Designing a nanobody against an HTH araC/xylS-type domain-containing protein

The target is an HTH araC/xylS-type domain-containing protein from Gammaproteobacteria: MQPRPIAETSSPFPSPTQGLDWGNDHHHARIANVLRHMQAHFAEPLDINALADIASMSQSSLHQHFNAVTNASPLQYIKAIRLHRAQHLLSDSQLSVSEAAWEAGYQSLSQFSREYKRLFGDVPSRAVGSVVG

The starting nanobody, numbered sequentially along its chain, is: QVQLQESGGGLVQAGGSLRLSCAASGNISLFISAGWYRQAPGKEREFVAGIVVINFPSYADSVKGRFTISRDNAKNTVYLQMNSLKPEDTAVYYCAVSGEFGLYDIRDLDYWGQGTQVTVSS

Co-folded model of the target and the binder:
Amino acid sequence: MQPRPIAETSSPFPSPTQGLDWGNDHHHARIANVLRHMQAHFAEPLDINALADIASMSQSSLHQHFNAVTNASPLQYIKAIRLHRAQHLLSDSQLSVSEAAWEAGYQSLSQFSREYKRLFGDVPSRAVGSVVG
Amino acid sequence: QVQLQESGGGLVQAGGSLRLSCAASGNISLFISAGWYRQAPGKEREFVAGIVVINFPSYADSVKGRFTISRDNAKNTVYLQMNSLKPEDTAVYYCAVSGEFGLYDIRDLDYWGQGTQVTVSS
Repeated sequence: MQPRPIAETSSPFPSPTQGLDWGNDHHHARIANVLRHMQAHFAEPLDINALADIASMSQSSLHQHFNAVTNASPLQYIKAIRLHRAQHLLSDSQLSVSEAAWEAGYQSLSQFSREYKRLFGDVPSRAVGSVVG
Repeated sequence: QVQLQESGGGLVQAGGSLRLSCAASGNISLFISAGWYRQAPGKEREFVAGIVVINFPSYADSVKGRFTISRDNAKNTVYLQMNSLKPEDTAVYYCAVSGEFGLYDIRDLDYWGQGTQVTVSS
């Protein structure tokens, strides 16, 4: 009998299961822990070894299962977090374009601007006016 | 290769709702960006809504608050819930995906569906 996961907020420990049918189903929970970590630490340099440790997986297994859950590599996923965080900062704060890029974890304003425009269809400076009012 | 099949279009009264589905087959892990685009007669195809990875949606200004994009990886399907429909929403709606970040420039999309007609009568 599969245990029913409790619909709780994040827990550092999975609910104890009287241990029948351990299988690949727990890889989704491990990847969820990785995603939670990345959401909290998106502005820091990406550390694949740390993510693999959080998932209790080899790096190869991490990439495979992360892609299966997210349709992205860890690098692609953190880029999405950073760009969406930057958009939010530009819309909801008085930060300049360069300050928003820095806070989101970018070290190159030209790279930030290019990637932002490709994803959102407009330059970052256009978003700045939406929050000062 | 990825193959895309849209469904859920049709005729609806203004103010009504439709839910579009885009079922993907093939190697789903090859696409990062998925989106809905529409083309009215005599007009260029335009971005409607998109989703990057699993949970980062974006919307054209004309549909914000009325349309919701979502993605179900277990079913390999992208959805567009369209509420409060207007005659201006009448178009052929296309699903498209890319292996790279990119939603707004249609030349960045690698695979396209055949389209589904949405007609909103007044």

All structures and binding outcomes here are computed predictions, and none comes from an experiment.

The first round makes Val52→Gly in the binder's CDR2 loop, where the valine rests against target Leu119. If this variant were built, would it bind better than the starting design? Probably not; it is predicted to fall short. The model cannot place it on the target with confidence. Glycine may both remove a hydrophobic contact and loosen the loop, and the starting design remains the running best.

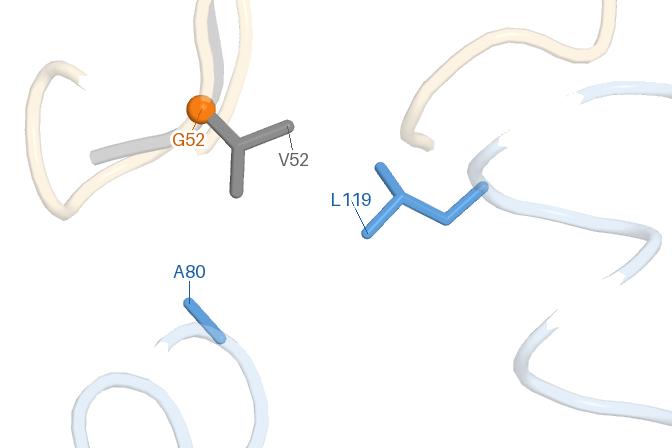
Val52→Gly is laid onto the earlier pose near target Ala80 and Leu119, with the old side chain gray, the new residue orange and target residues blue. Dashes in these pictures mark polar contacts in a single prediction; the description keeps to bonds found in a majority of the models.

In CDR3, binder Phe101 lies against target Gln76, Lys79, Ala80 and Leu83 and makes a backbone hydrogen bond to Arg118, which binder Gly102 only grazes. Should Phe101→Leu/Gly102→Val count as a gain in binding? Yes, it is predicted to gain, and it becomes the running best. Leu101 keeps the contacts with target Lys79 and Ala80, while Val102 settles against Arg118. That arginine also gains a salt bridge to binder Glu100 and backbone-to-backbone hydrogen bonds with binder Leu103 and Tyr104. A closer fit around Arg118 is the likely reason, though neither substitution can take the credit alone.

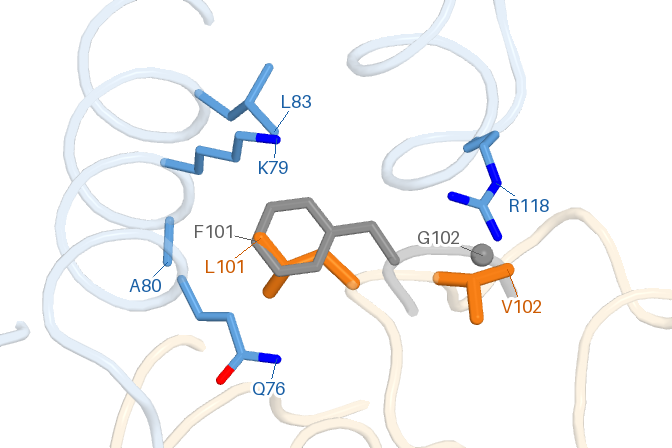
Phe101→Leu/Gly102→Val is shown with target Gln76, Lys79, Ala80, Leu83 and Arg118.

Binder Phe56, in CDR2, sits among target Pro12, Phe13, Tyr77, Ala80, Ile81 and His84, and binder Ser58 brushes His84 and Phe120. What does Phe56→Lys/Ser58→Asn do to the strength of the complex? Nothing notable is predicted, so the pair is not kept. Lys56 holds only target His84, and Asn58 just reaches Gln87 and Phe120. The pose shifts and binder Ile54 takes over target Tyr77, Ala80 and Ile81, which may make up for the missing ring.

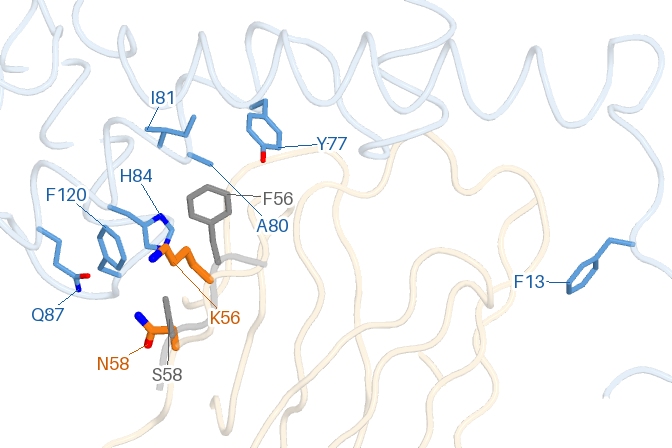
Phe56→Lys/Ser58→Asn is shown with target Tyr77, Ala80, Ile81, His84, Gln87 and Phe120.

In the same loop, binder Val53 leans on target Tyr77, while binder Asn55 has no steady partner. Would passing over Val53→Gln/Asn55→Val mean missing a better binder? No, predicted binding declines, and the running best stands. Gln53 still meets Tyr77 and Val55 finds no lasting contact, but binder Tyr104 loses its backbone hydrogen bond to target Arg118. The pair may therefore disturb how the neighbouring loop sits.

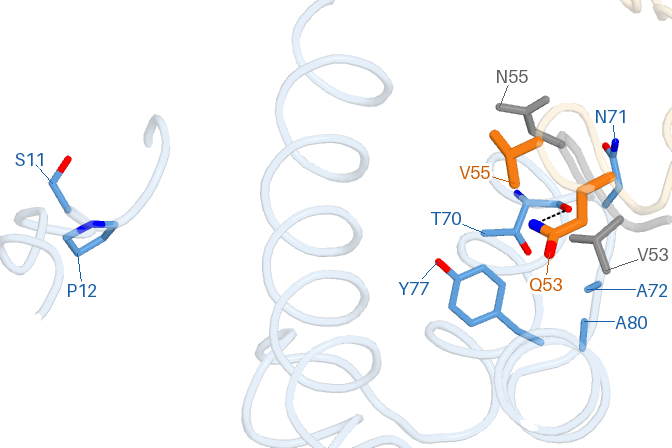
Val53→Gln/Asn55→Val is shown with target Thr70, Asn71, Ala72, Tyr77 and Ala80.

In the running best, binder Val52 makes only light contact with target Ala80, His84 and Leu119. Does Val52→Ala weaken or strengthen the binder's grip? It weakens the modelled grip, so valine stays. Alanine retains just a faint touch on Leu119. Since glycine also does worse here, valine's branched side chain probably fills useful space or supports the shape of CDR2.

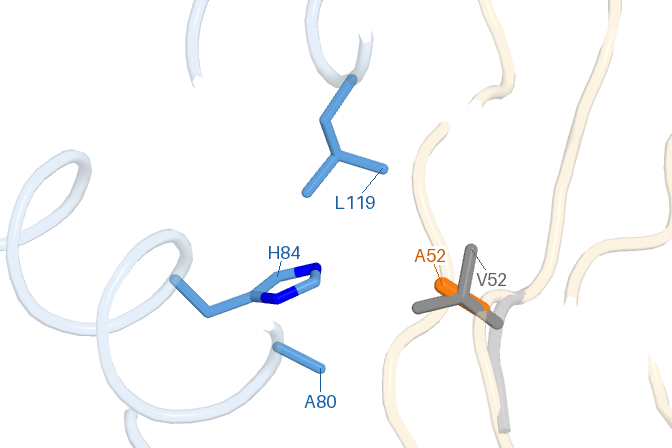
Val52→Ala is shown with target Ala80, His84 and Leu119.

Consider Ile54→Met, at a CDR2 position that rests on target Thr70. Does it raise, lower or preserve binding? It is predicted to preserve it, and the running best is unchanged. Methionine also rests on Thr70, and binder Val53 picks up target Ala80. One hydrophobic side chain seems to serve about as well as the other.

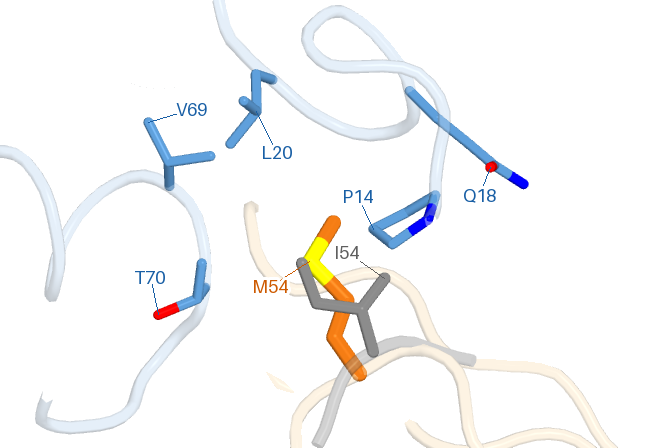
Ile54→Met is shown with target Pro14, Gln18, Leu20, Val69 and Thr70.

Binder Tyr104, in CDR3, lies across target Leu119, Phe120 and Gly121, and its backbone hydrogen-bonds to that of Arg118. Would a Tyr104→Val variant beat the running best? Probably not; it is predicted to fall far short and is discarded. No reliable pose emerges, so new contacts cannot be read. A short, branched side chain plausibly cannot cover the surface that tyrosine spans.

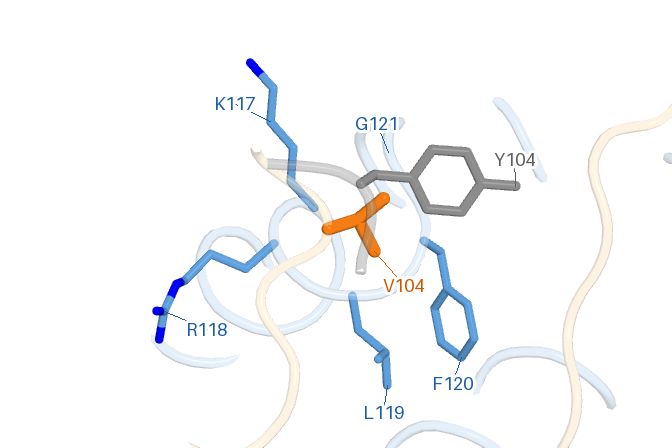
Tyr104→Val is laid onto the earlier pose beside target Lys117 through Gly121.

Binder Ile28, in CDR1, has no consistent contact with the target. Is Ile28→Val a gain-of-binding substitution? No, its computed effect is neutral, and isoleucine stays. Valine only skims target Asn71, which suggests that this position is too peripheral for one carbon to matter.

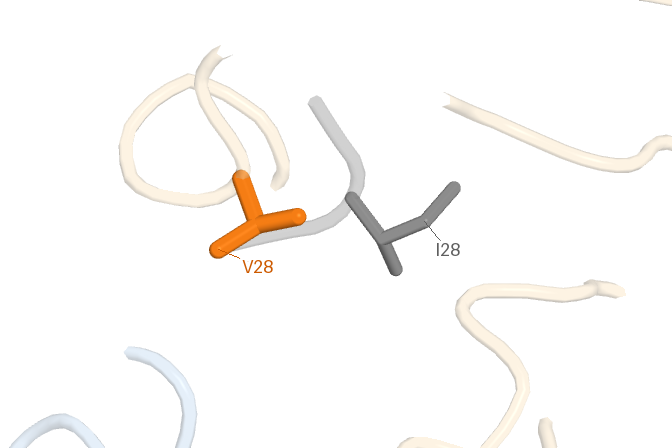
Ile28→Val is shown with no target residue near enough to draw.

Binder Phe31, in CDR1, makes a backbone hydrogen bond to target Asn71, and binder Val53 sits against target Tyr77. How does Phe31→Asn/Val53→Phe affect the strength of the complex? The prediction is a weaker complex, so neither substitution is carried forward. Phe53 spreads over target Ala72, Tyr77 and Ala80, and binder Val52, Ile54 and Asn55 gain contacts with target His84, Gly19 and Ser15, respectively. However, Asn31 has no steady partner, and binder Tyr104 comes off target Leu119. These losses may outweigh the added packing, though the two substitutions cannot be judged separately.

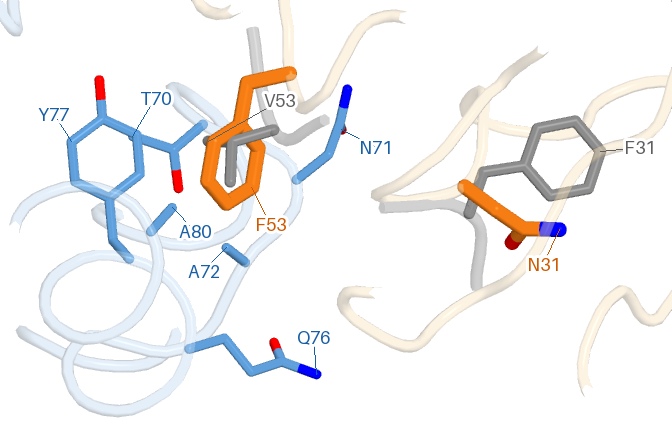
Phe31→Asn/Val53→Phe is shown with target Asn71, Ala72, Gln76, Tyr77 and Ala80.

Ile28→Pro returns to the CDR1 isoleucine that lacks a steady target contact. Would leaving it out cost us a better binder? No, it is expected to bind about the same, and it is not kept. Like valine, proline merely brushes target Asn71, so the position appears to tolerate even a constrained backbone.

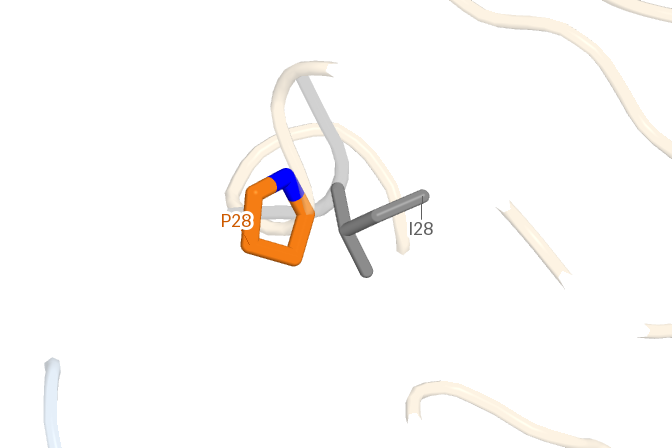
Ile28→Pro is shown with no target residue close enough to appear.

Val53→Gly removes the CDR2 side chain that leans on target Tyr77. Does that loosen or tighten the binder's hold? It tightens the predicted hold, and Gly53 joins the running best. Glycine only lightly touches target Thr70 and Asn71. Elsewhere, the binder's framework Arg71 now meets target Asn71 and binder Leu101 meets target Gln76, although binder Tyr104 loses its packing against target Leu119. Less bulk or a freer backbone may let the nanobody seat better, which would also fit the poorer results of the pairs containing Gln53 and Phe53.

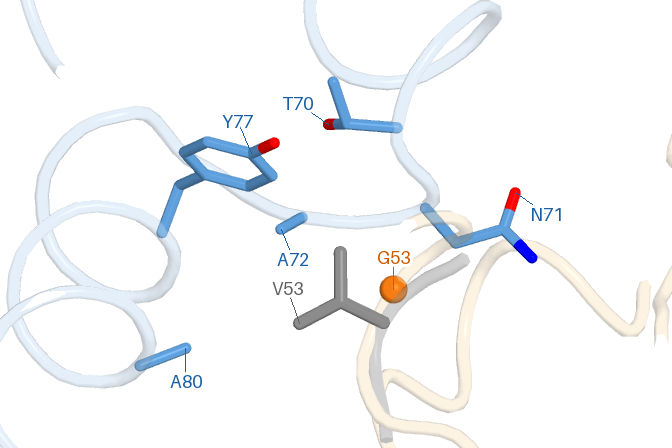
Val53→Gly is shown with target Thr70, Asn71, Ala72, Tyr77 and Ala80.

Now take Ser58→Asn by itself, where the binder's serine scarcely reaches target His84 and Phe120. Does binding rise, fall or hold level? It rises in the model, and Asn58 is carried forward. The longer amide side chain forms a hydrogen bond to His84, the likely source of the gain. That bond does not appear in the earlier pairing with Phe56→Lys, so the value of asparagine seems to depend on its neighbours.

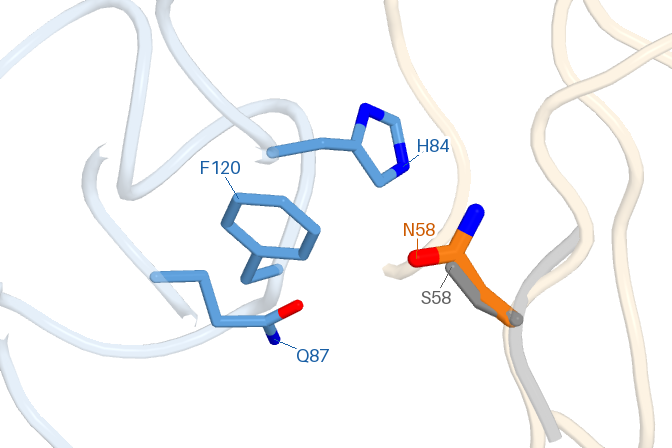
Ser58→Asn is shown with target His84, Gln87 and Phe120.

Binder Ile54 now makes only glancing contact with target Val69, Thr70 and Asn71. If Ile54→Pro were built, would it outdo the running best? Probably not; the two are predicted to be even, and isoleucine remains. Proline nestles against Thr70, as methionine does, suggesting that quite different nonpolar shapes can fill this role.

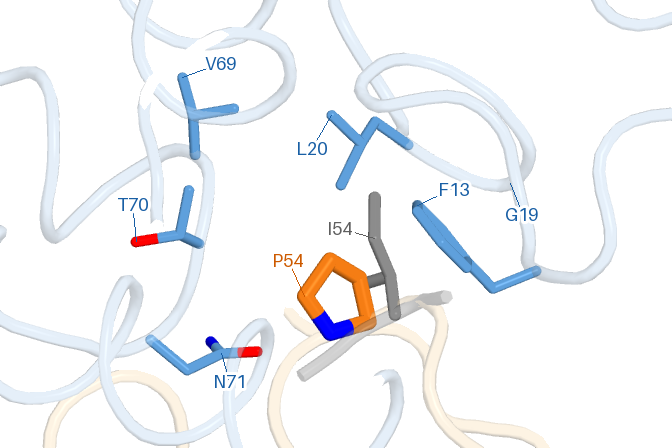
Ile54→Pro is shown with target Phe13, Gly19, Leu20, Val69, Thr70 and Asn71.

Binder Glu100, in CDR3, forms a salt bridge with target Arg118. Does Glu100→Asp qualify as a gain in binding? No, predicted binding is about level, so glutamate stays. Aspartate makes the same salt bridge, probably because the long, flexible arginine can accommodate a shorter acidic partner.

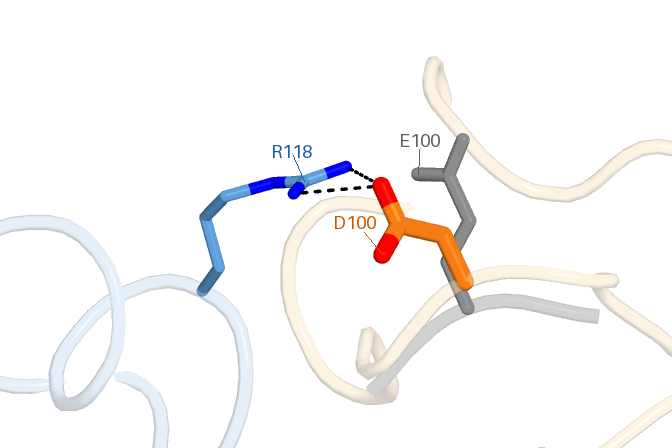
Glu100→Asp is shown with target Arg118.

In the running best, binder Tyr104 presses against target Phe120 and Gly121. What does Tyr104→Arg do to the complex? It is predicted to weaken it, and tyrosine is retained. Arg104 still meets Phe120 and makes a backbone-to-backbone hydrogen bond with target Leu119, while binder Asp105 gains contact with target Arg118. But the packing against Gly121 goes, as does the hydrogen bond from binder Asn58 to target His84. Arginine may replace the ring only in part, at a cost to the fit elsewhere.

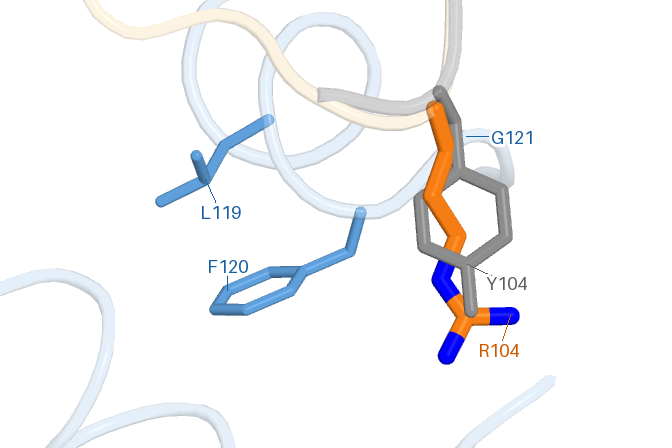
Tyr104→Arg is shown with target Leu119, Phe120 and Gly121.

Tyr104→Phe removes the hydroxyl from that same binder ring on target Phe120 and Gly121. Would skipping it mean overlooking a better binder? No, predicted binding drops steeply, and the running best stands. The model finds no dependable pose for the variant. The hydroxyl appears to matter, but the tyrosine's contacts do not explain why.

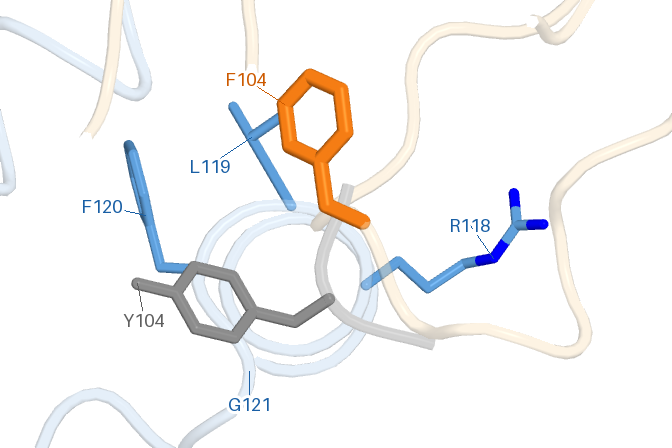
Tyr104→Phe is laid onto the earlier pose beside target Arg118 through Gly121.

Binder Phe31 now just grazes target Asn71, while binder Leu101 fits against target Gln76, Lys79, Ala80 and Leu119. Does Phe31→Glu/Leu101→Ile weaken or strengthen the grip? It greatly weakens the predicted grip, and the pair is set aside. With no trustworthy pose, the cause is uncertain. The new charge in CDR1 may be poorly placed, isoleucine's branch near the backbone may fit CDR3 badly, or both.

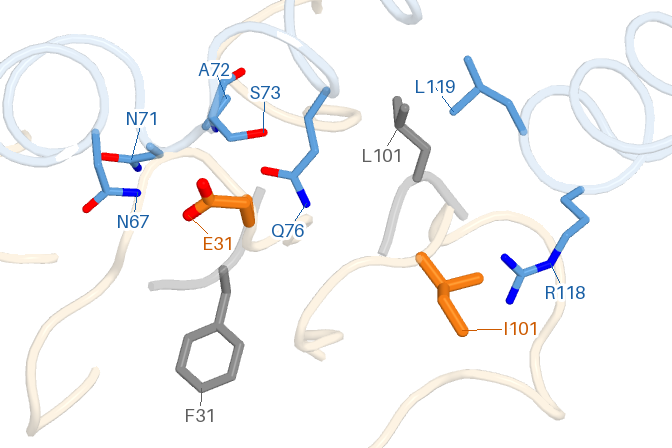
Phe31→Glu/Leu101→Ile is laid onto the earlier pose near target Asn67, Asn71, Gln76, Arg118 and Leu119.

Consider Ile106→Pro, at a CDR3 position with no stable target contact. Does it raise, lower or preserve binding? It raises predicted binding and enters the running best. Proline has no stable contact either, but the loop's other contacts change. Binder Tyr104 gains a backbone-to-backbone hydrogen bond with target Leu119, while binder Leu101 leaves target Ala80, and binder Leu103 loses its backbone bond to target Arg118 and its packing against Leu119. These exchanges do not by themselves explain the gain; proline may stiffen CDR3 in a shape that suits the target.

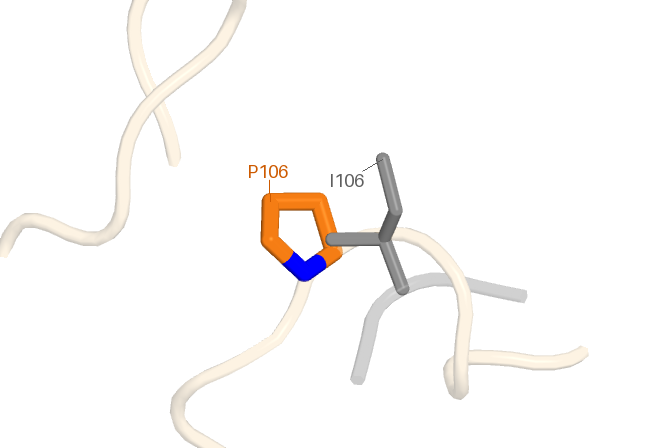
Ile106→Pro is shown with no target residue within drawing distance.

The best design overall carries Val53→Gly/Ser58→Asn/Phe101→Leu/Gly102→Val/Ile106→Pro. It has a confidently modelled interface and is predicted to bind far better than the start. Its sequence is: QVQLQESGGGLVQAGGSLRLSCAASGNISLFISAGWYRQAPGKEREFVAGIVGINFPNYADSVKGRFTISRDNAKNTVYLQMNSLKPEDTAVYYCAVSGELVLYDPRDLDYWGQGTQVTVSS

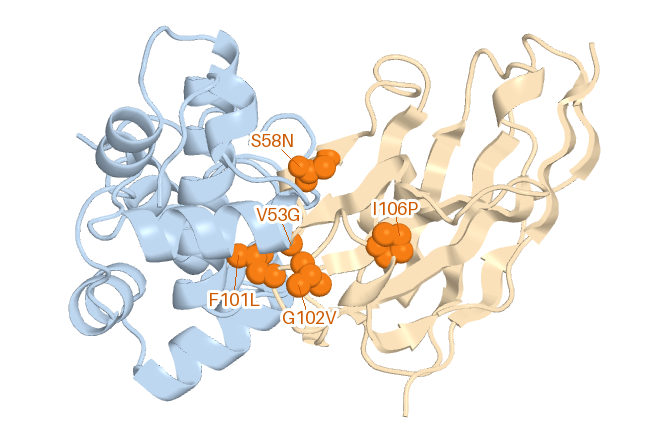
The whole final complex is shown with the target pale blue, the binder pale orange and the side chains that differ from the start as orange spheres.

What, then, does this target want from a binder? The predictions favor a CDR3 fitted to target Arg118, Leu119 and Phe120. That means an acidic residue at binder position 100, either glutamate or aspartate, and tyrosine at 104. Binder Leu101 and Val102, favored as a pair, supply aliphatic packing against target Lys79 and Arg118, and Pro106 seems to help indirectly.

In CDR2, the predictions favor valine at 52, glycine at 53 and an asparagine at 58 that hydrogen-bonds to target His84. Binder Phe56 gives hydrophobic cover to target Tyr77, Ala80, Ile81 and His84, while position 54 accepts several nonpolar residues against target Thr70. Binder Ser29, Ile32, Arg71 and Asn73, never varied here, add hydrogen bonds and packing between target Asn67 and Gln76, whereas binder position 28 seems to matter little.

The predictions argue against shrinking binder Val52 or replacing Tyr104, even with phenylalanine. They also disfavor bulk at 53, polar or acidic residues at 31 and isoleucine at 101, although those warnings rest only on paired substitutions.